# Mutating a minibinder against a Bacteroidota RidA family protein

The target is a RidA family protein from Bacteroidota: MTRIGVWVCFVLFLFTTSACNNNNDRKEYSDQKSTGAKHKWHWDNEHRQNEDAGYAQVVKVGNMLYISGIPTEDLSPKGIDQVYRALGKCLMANGASFADVVKETLYTTDIETMKKYNDVRKKFYKGDFPAATWVQISRLYEPDCKLEVELIAQLTDGK

The starting binder is: MIPYEDLDEDTARRFYIALMAENNLDDFDGDAEEDFDDDDREFLKQKYGRMSDEEIERLWARIQ

Predicted complex (target, then binder):
């Protein structure tokens, strides 16, 4: 036996589903993204990263930034500096700075060189260091790369 | 406010340098030659389009 309340709810649902919500309502809902929707950022050409390689350089979800690793073949002080300047551009493009970094993960083929040149990276944090993991690995995706660094950052209020 | 498309090349480069320095992202040795390539120009264009008028005016005053 069907209750009257169930029938009324079914009818109201059908009316709301069919009423005036085709393209305009769906587009407006899509354009008014809720907190927590994913927002993607790419360097200058989203086509190469997103379509060809299948990744975003930064994904923003709520106030969190997830930053894809920046690799280099160059473990000199200049090469390390260039990695962290590139990470800084990712942060800055998305309303953050190194002060907003909560996690750093560093992959290298030569941990002793990275330990030796730690001061190069430390300058970017200005003494406000994130949680960090550093590991030596046998190789990166590209065989000539020797370092890759990824970050997670949290935007503060008003950012 | 001046749209990014109206910046000449020298002005865009000076704006980029000021923006990098303000964010502590200038070169490691601090006197590296400024090499403003197409990637840096596109980055600046993206960032410029999202800066507030106040941020733009502050950086603009810096490069006068």
């Amino acid at each position: 036996m069907t209750r009257i309340g169930v029938w009324v709810c079914f009818v109201l649902f059908l009316f709301t589903t069919s009423a005036c919500n085709n393209n305009n309502d769906r587009k407006e809902y899509s354009d008014q993204k809720s907190t927590g929707a994913k927002h993607k950022w790419h360097w200058d050409n989203e086509h190469r990263q997103n379509e060809d390689a299948g990744y975003a350089q930064v994904v923003k979800v709520g106030n969190m930034l997830y930053i894809s690793g920046i690799p280099t073949e160059d473990l000199s002080p200049k090469g390390i500096d260039q990695v962290y300047r590139a990470l800084g551009k990712c942060l800055m493009a998305n309303g953050a700075s190194f002060a907003d970094v909560v996690k750093e993960t560093l992959y290298t083929t030569d941990i002793e060189t990275m330990k030796k040149y730690n001061d190069v990276r430390k300058k970017f944090y200005k003494g406000d260091f994130p949680a960090a993991t550093w590991v030596q690995i046998s190789r990166l995706y590209e065989p000539d790369c020797k370092l890759e660094v990824e970050l997670i950052a949290q935007l503060t209020d008003g950012k | 406010m001046i749209p990014y498309e109206d910046l000449d090349e020298d002005t865009a480069r000076r704006f980029y340098i000021a923006l990098m320095a303000e964010n502590n992202l200038d070169d490691f040795d601090g006197d590296a030659e400024e090499d403003f390539d197409d990637d840096d120009r596109e980055f600046l264009k993206q960032k410029y389009g999202r800066m507030s008028d106040e941020e733009i005016e502050r950086l603009w005053a810096r490069i006068q």

All structures and outcomes here come from model predictions, and none from experiment.

## 1. What do N23F and L25K do to the starting binder?

The calculation strongly disfavors them and finds no reliable bound arrangement. Originally, the binder's N23, in its first helix, rests against target M92, while its loop residue L25 touches target G88, M92 and F124. Lysine would bring a charge into that nonpolar patch, a plausible cost, though the bulky F23 may also contribute.

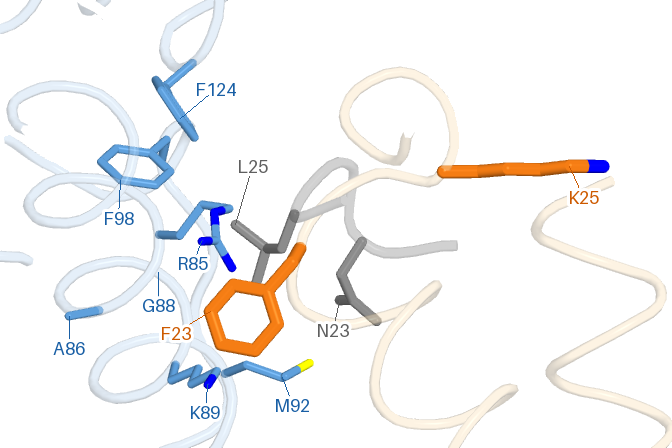
L25K and N23F overlaid on the earlier pose near target G88, M92 and F124, with old side chains gray, new ones orange and target residues blue. These views use one predicted model apiece and draw its polar contacts as dashes; the description keeps to bonds found in a majority of the models.

## 2. How does the binder fare with N23H, D26E and K47M?

This candidate scores above the start and becomes the parent sequence. H23 keeps the contact with target M92, and loop residue E26 gains a backbone hydrogen bond to target R85. In the second helix, M47 gives up lysine's hydrogen bond to the target M92 backbone but lies against both M92 and A93. An uncharged chain probably suits that surface, although no mutation can be credited alone.

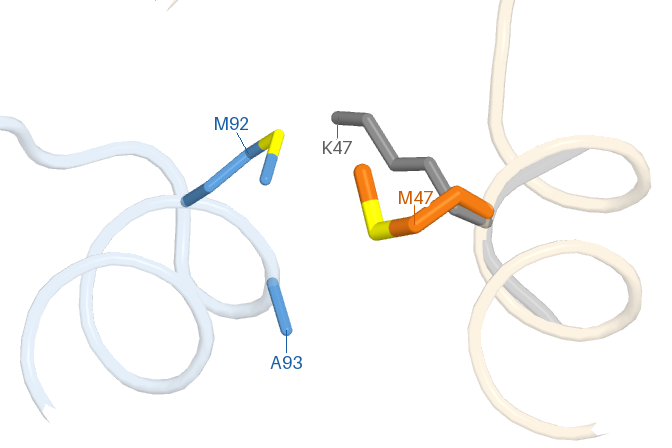
K47M beside target M92 and A93, with the old binder laid onto the new pose.

## 3. What comes of D39I and E42Y?

The result is a predicted loss. Both second-helix acids had little hold on the target, whereas I39 meets target W43 and Y42 meets target D44. These added contacts do not explain the decline, but they show that touching more of the target need not help.

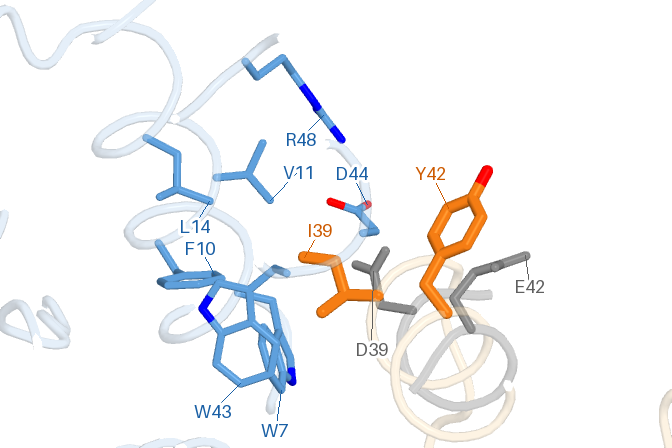
D39I and E42Y near target W43 and D44.

## 4. What happens with L19I and F43E?

The candidate scores far below the parent sequence, and its placement becomes uncertain. The binder's L19, in the first helix, leaned on target M92, and its F43, in the second, sat among target W41, W43, K89 and M92. Glutamate is probably a poor substitute for a ring among these largely nonpolar groups, though L19I may share the blame.

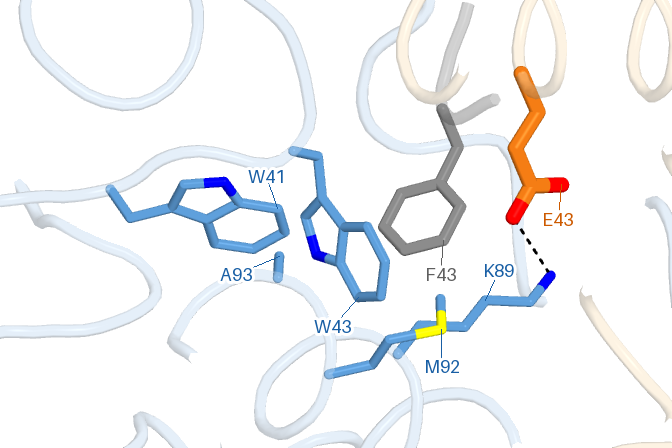
F43E with target W41, W43, K89, M92 and A93.

## 5. Where do N24G and F28I lead?

They bring a predicted gain, and both enter the parent sequence. In the loop, G24 only grazes target K126, which asparagine had rested against. I28 keeps phenylalanine's contacts with target P77, K78 and D81, including the backbone hydrogen bond to D81, and also reaches V120.

Elsewhere, the binder's D27 forms a salt bridge with target K78, its Y16 settles against K89, and its M20 moves from M92 to R85, while E26 loses its hydrogen bond. A flexible glycine and a compact branched side chain may together let the loop seat better.

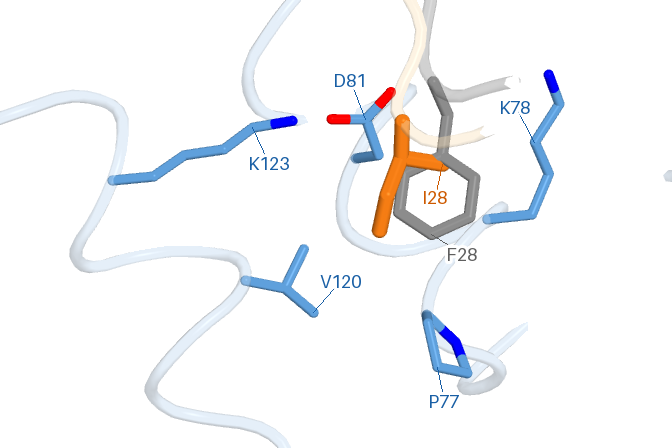
F28I among target P77, K78, D81 and V120.

## 6. What is the effect of L25E with E34K?

A large predicted loss follows, with no dependable model of the complex. The binder's L25 lay against target G88, F98 and F124, its backbone hydrogen-bonded to R85, and loop residue E34 formed a salt bridge with that arginine. Either mutation could hurt: one puts a charge against aromatic rings, and the other turns an attraction into a likely repulsion.

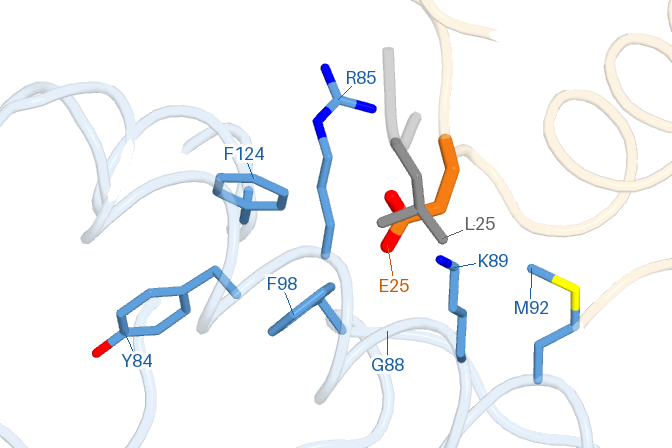
L25E near target R85, G88, F98 and F124.

## 7. How do E26I, D39N and F43V compare with the parent sequence?

They score far below it. I26, like the glutamate before it, hardly meets the target. N39 gains contact with target W43 and a hydrogen bond to the D44 backbone. V43 touches target W41, W43, K89 and A93 but loses M92. The binder shifts, and its Y16, L19 and M20 all lose contacts, so the smaller valine may be drawing in the second helix at the expense of the first.

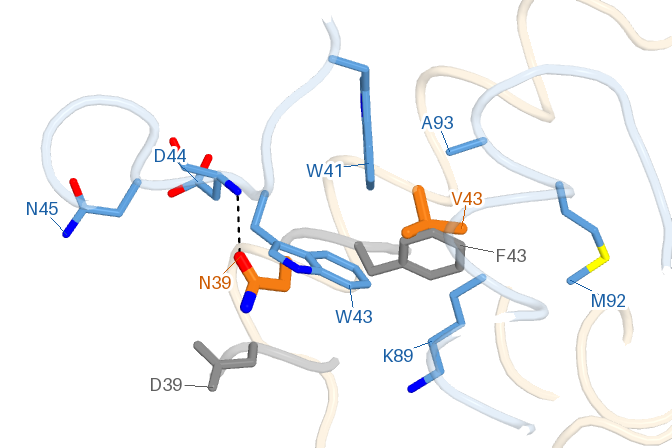
F43V and D39N near target W41, W43, D44 and K89.

## 8. What does the calculation make of L25A and D29W?

It disfavors them heavily and cannot place the binder with confidence. Alanine is too short to fill leucine's space against target F98 and F124, and tryptophan cannot replace the loop's salt bridge from D29 to target K78. Size may therefore matter at binder position 25 as well as nonpolar character, though D29W clouds the comparison.

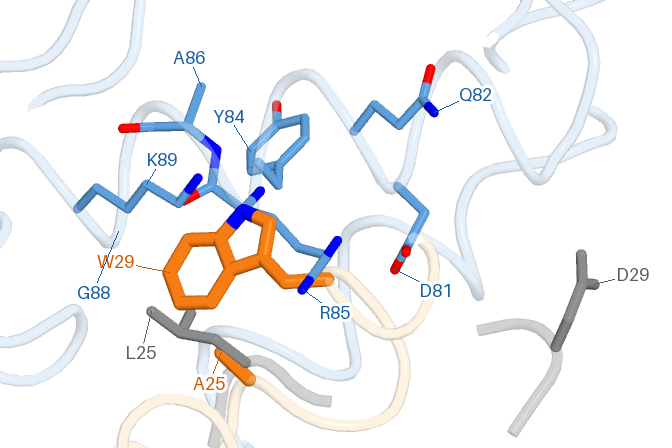
L25A and D29W overlaid on the earlier pose near target D81, R85 and G88.

## 9. What follows from L19I and F43M?

This pair is disfavored by the calculation. I19 still touches target M92, and M43 keeps K89 and M92 while adding A93. However, the binder's M20, Q46 and M47 lose contacts with target R85, W41 and A93, respectively, despite a new salt bridge from its D35 to R85. Since I19 allows a bound pose here, glutamate looks the likelier culprit in candidate 4, although the parent sequence has since changed.

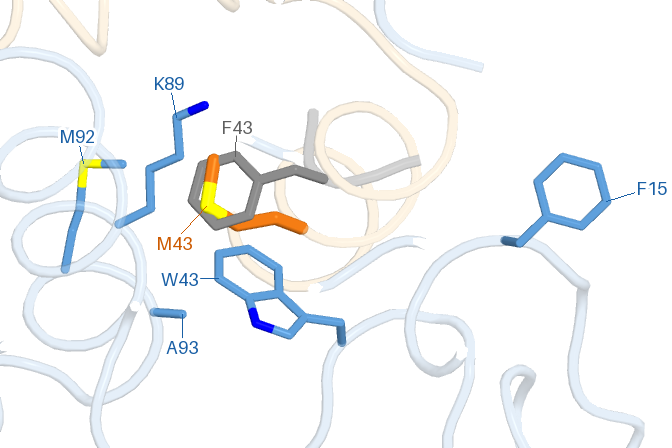
F43M beside target K89, M92 and A93.

## 10. What do D27E, E34K and D39S change?

Together they give a predicted loss. The binder's D27 bridged to both target K78 and R85, whereas the longer E27 keeps only R85. K34 loses its predecessor's salt bridge to R85, and S39 merely brushes target F13 and F15. Weaker charge pairing along the loop is a reasonable explanation.

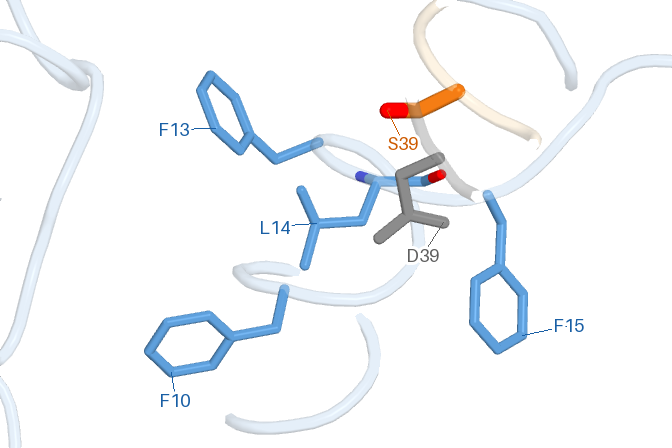
D39S near target F13 and F15.

## 11. How does the pairing of D27Y and R50V fare?

It falls far below the parent sequence. Y27 lies against target R85 but cannot form salt bridges. V50, in the second helix, loses arginine's hydrogen bond to the target A93 backbone and finds no lasting contact. The binder moves, and its I28 and D29 let go of target K78, suggesting that D27 helps hold the loop in place.

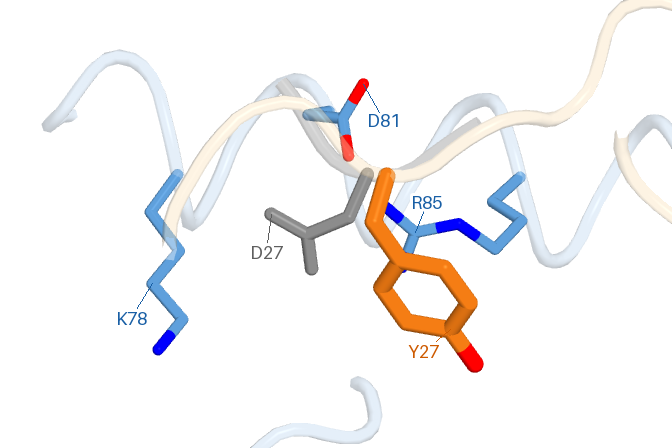
D27Y with target K78, D81 and R85.

## 12. And what of D27F with R50Y?

The predicted loss is large. F27 touches target R85 without the salt bridges, while Y50 only skims target A93 and its surroundings. The pose shifts, and the binder's I28 loses target P77, K78 and its hydrogen bond to D81. Candidate 11 had different residues at both positions but a similar disruption, consistent with a need for aspartate at 27, though both candidates also remove R50.

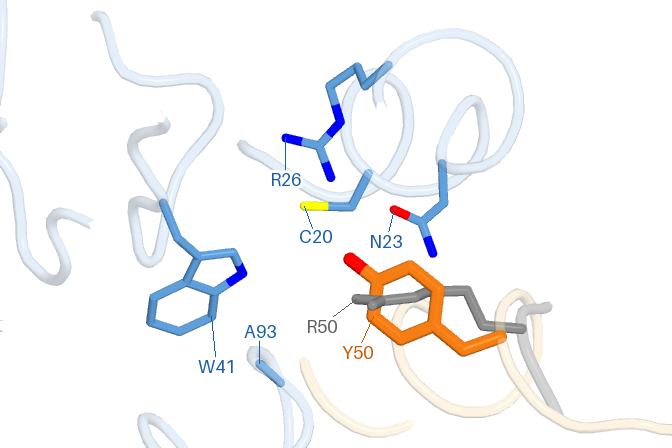
R50Y near target C20, W41 and A93.

## 13. What results from E42A and R50L?

The calculation favors this candidate, which becomes the parent sequence. A42 keeps the contact with target D44 and drops the one with F15. L50 trades a hydrogen bond to the target A93 backbone for nonpolar contact with that residue. The binder's F43 also gains target W43, while its Q46 loses a hydrogen bond to W41. Removing an acid beside D44 may ease repulsion, and leucine may suit A93, but their effects are not separated.

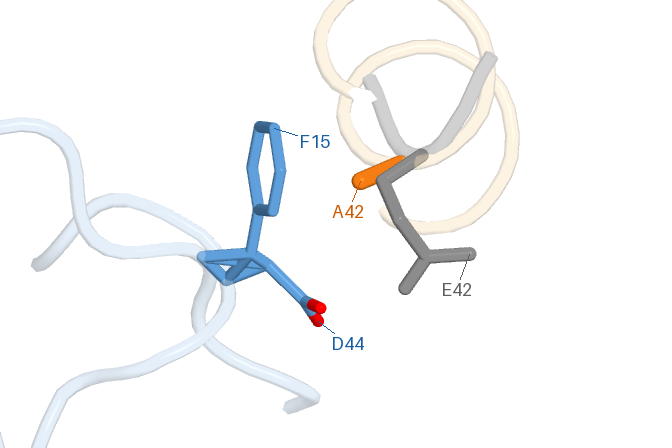
E42A beside target F15 and D44.

## 14. Where do E34K and L50F leave the binder?

They leave it scoring below the parent sequence. F50 touches target A93 just as leucine did, while K34 forfeits the salt bridge to target R85. The lost charge pair is the more visible cause, and all the candidates with E34K so far have declined, though always with other mutations present.

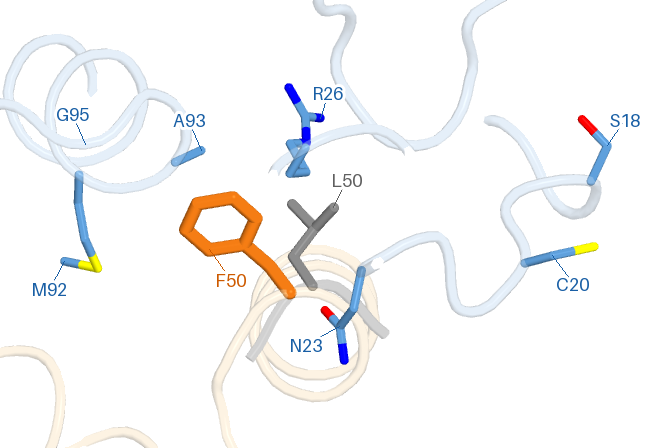
L50F near target M92, A93 and G95.

## 15. What happens with M20F, I28E and D35F?

The calculation strongly disfavors them. F20 keeps methionine's contacts with target R85 and K89 and adds M92, while loop position 35 has no stable contact before or after. E28 abandons isoleucine's site at target P77, K78, D81 and V120, perhaps because an acid fits poorly beside D81 and nonpolar side chains. The binder shifts, and its Y16 and D27 lose their bonds to target K89 and K78, respectively.

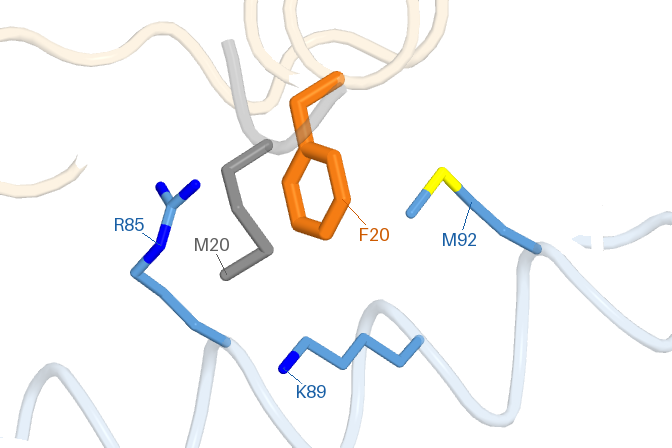
M20F with target R85, K89 and M92.

## 16. What is the outcome for H23I and D27P?

It is a steep predicted loss, with no trustworthy pose. The binder's H23 rested on target M92, and its D27 paired with target K78 and R85. Proline removes that charge and restricts the loop backbone, while isoleucine, branched close to the backbone, may sit awkwardly in the first helix.

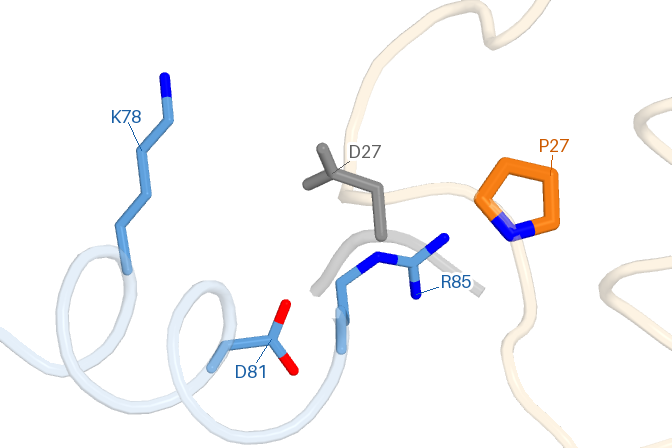
D27P near target K78, D81 and R85.

## 17. How do D29N and F43Q perform?

They score well below the parent sequence, a large drop. Neutral N29 loses the salt bridge to target K78. Q43 still touches target K89 and M92 and hydrogen-bonds to the K89 backbone, but loses W43. The binder's Y16, M20 and Q46 also give up interactions. The new hydrogen bond apparently cannot offset losing both a ring and a charge pair.

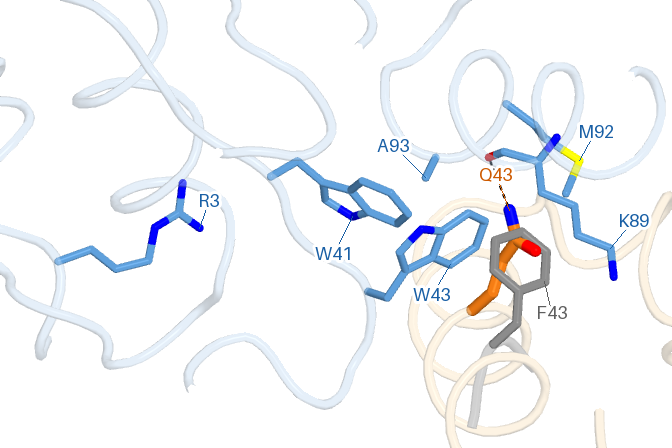
F43Q among target W43, K89 and M92.

## 18. What do F43Y and L50Q bring?

They score about level with the parent sequence, which is retained. Y43 preserves phenylalanine's contacts with target W43, K89 and M92, adding W41 and a hydrogen bond to the K89 backbone. Q50 replaces nonpolar contact with target A93 by a hydrogen bond to its backbone. Keeping an aromatic ring at binder position 43 appears tolerable, although opposing effects could be cancelling.

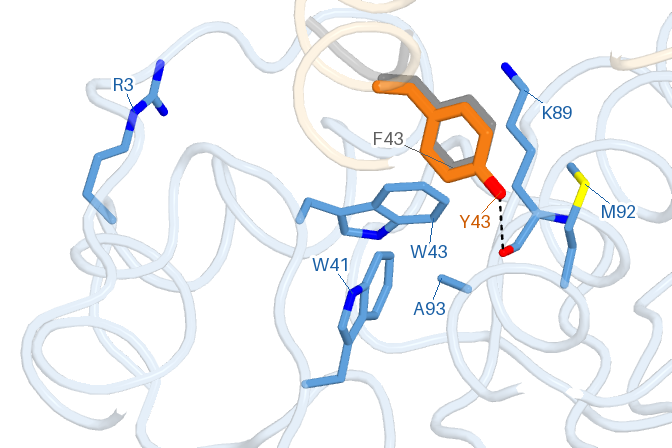
F43Y among target W41, W43, K89 and M92.

## 19. What comes of H23M, G24A and D37N?

The candidate is sharply disfavored, and its bound position is unresolved. The binder's H23 touched target M92, while loop residues G24 and D37 had only faint contact, G24 with target F124 and K126 and D37 with R3. These contacts explain little, though alanine might obstruct a turn that glycine allows.

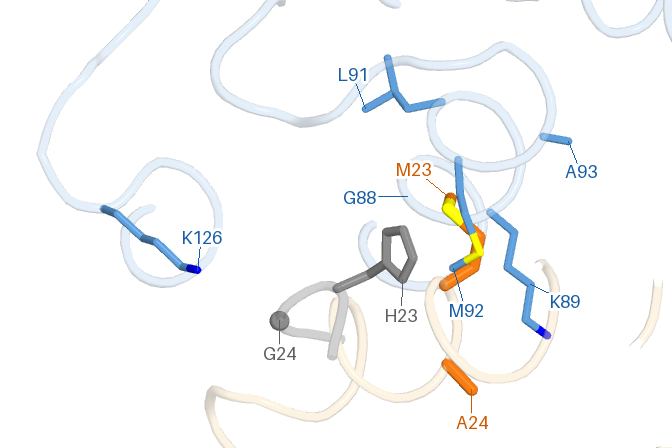
H23M and G24A overlaid on the earlier pose near target M92 and K126.

## Which design comes out best?

Candidate 13 does, scoring far above the start with a confidently predicted interface. It carries N23H, N24G, D26E, F28I, E42A, K47M and R50L.

Its sequence is: MIPYEDLDEDTARRFYIALMAEHGLEDIDGDAEEDFDDDDRAFLKQMYGLMSDEEIERLWARIQ

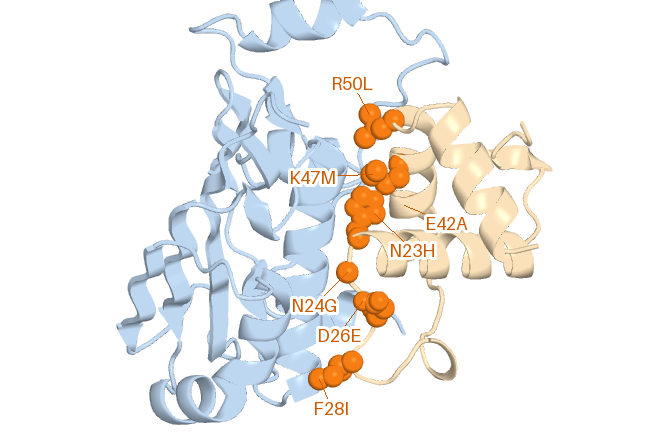
The final complex, with the target pale blue, the binder pale orange and side chains that differ from the start as orange spheres.

## What does this target want from a binder?

The predictions favor nonpolar anchors bordered by well-placed acids, though every candidate combines mutations, so individual preferences are inferred.

In the binder's loop, they favor leucine at 25 against target G88, F98 and F124, and isoleucine at 28 against P77 and V120, with backbone hydrogen bonds to R85 and D81, respectively. The binder's D27, D29 and E34 supply negative charge for target K78 and R85, and its D40 pairs with R3 and K89.

On the binder's helices, they favor phenylalanine or possibly tyrosine at 43, against target W43, K89 and M92. The binder's L19, H23 and M47 surround target M92, its Y16 and M20 meet K89, and its Q46 lies along W41, W43 and D44. Small residues suit binder positions 24 and 42, and leucine or possibly glutamine suits 50, beside target A93.

The predictions argue against charging binder positions 25, 28 or 43, shrinking L25, losing the ring at 43, putting a nonpolar residue at 23, or replacing the acids that face target K78 and R85. Extra contacts count for little when they come with the loss of these anchors.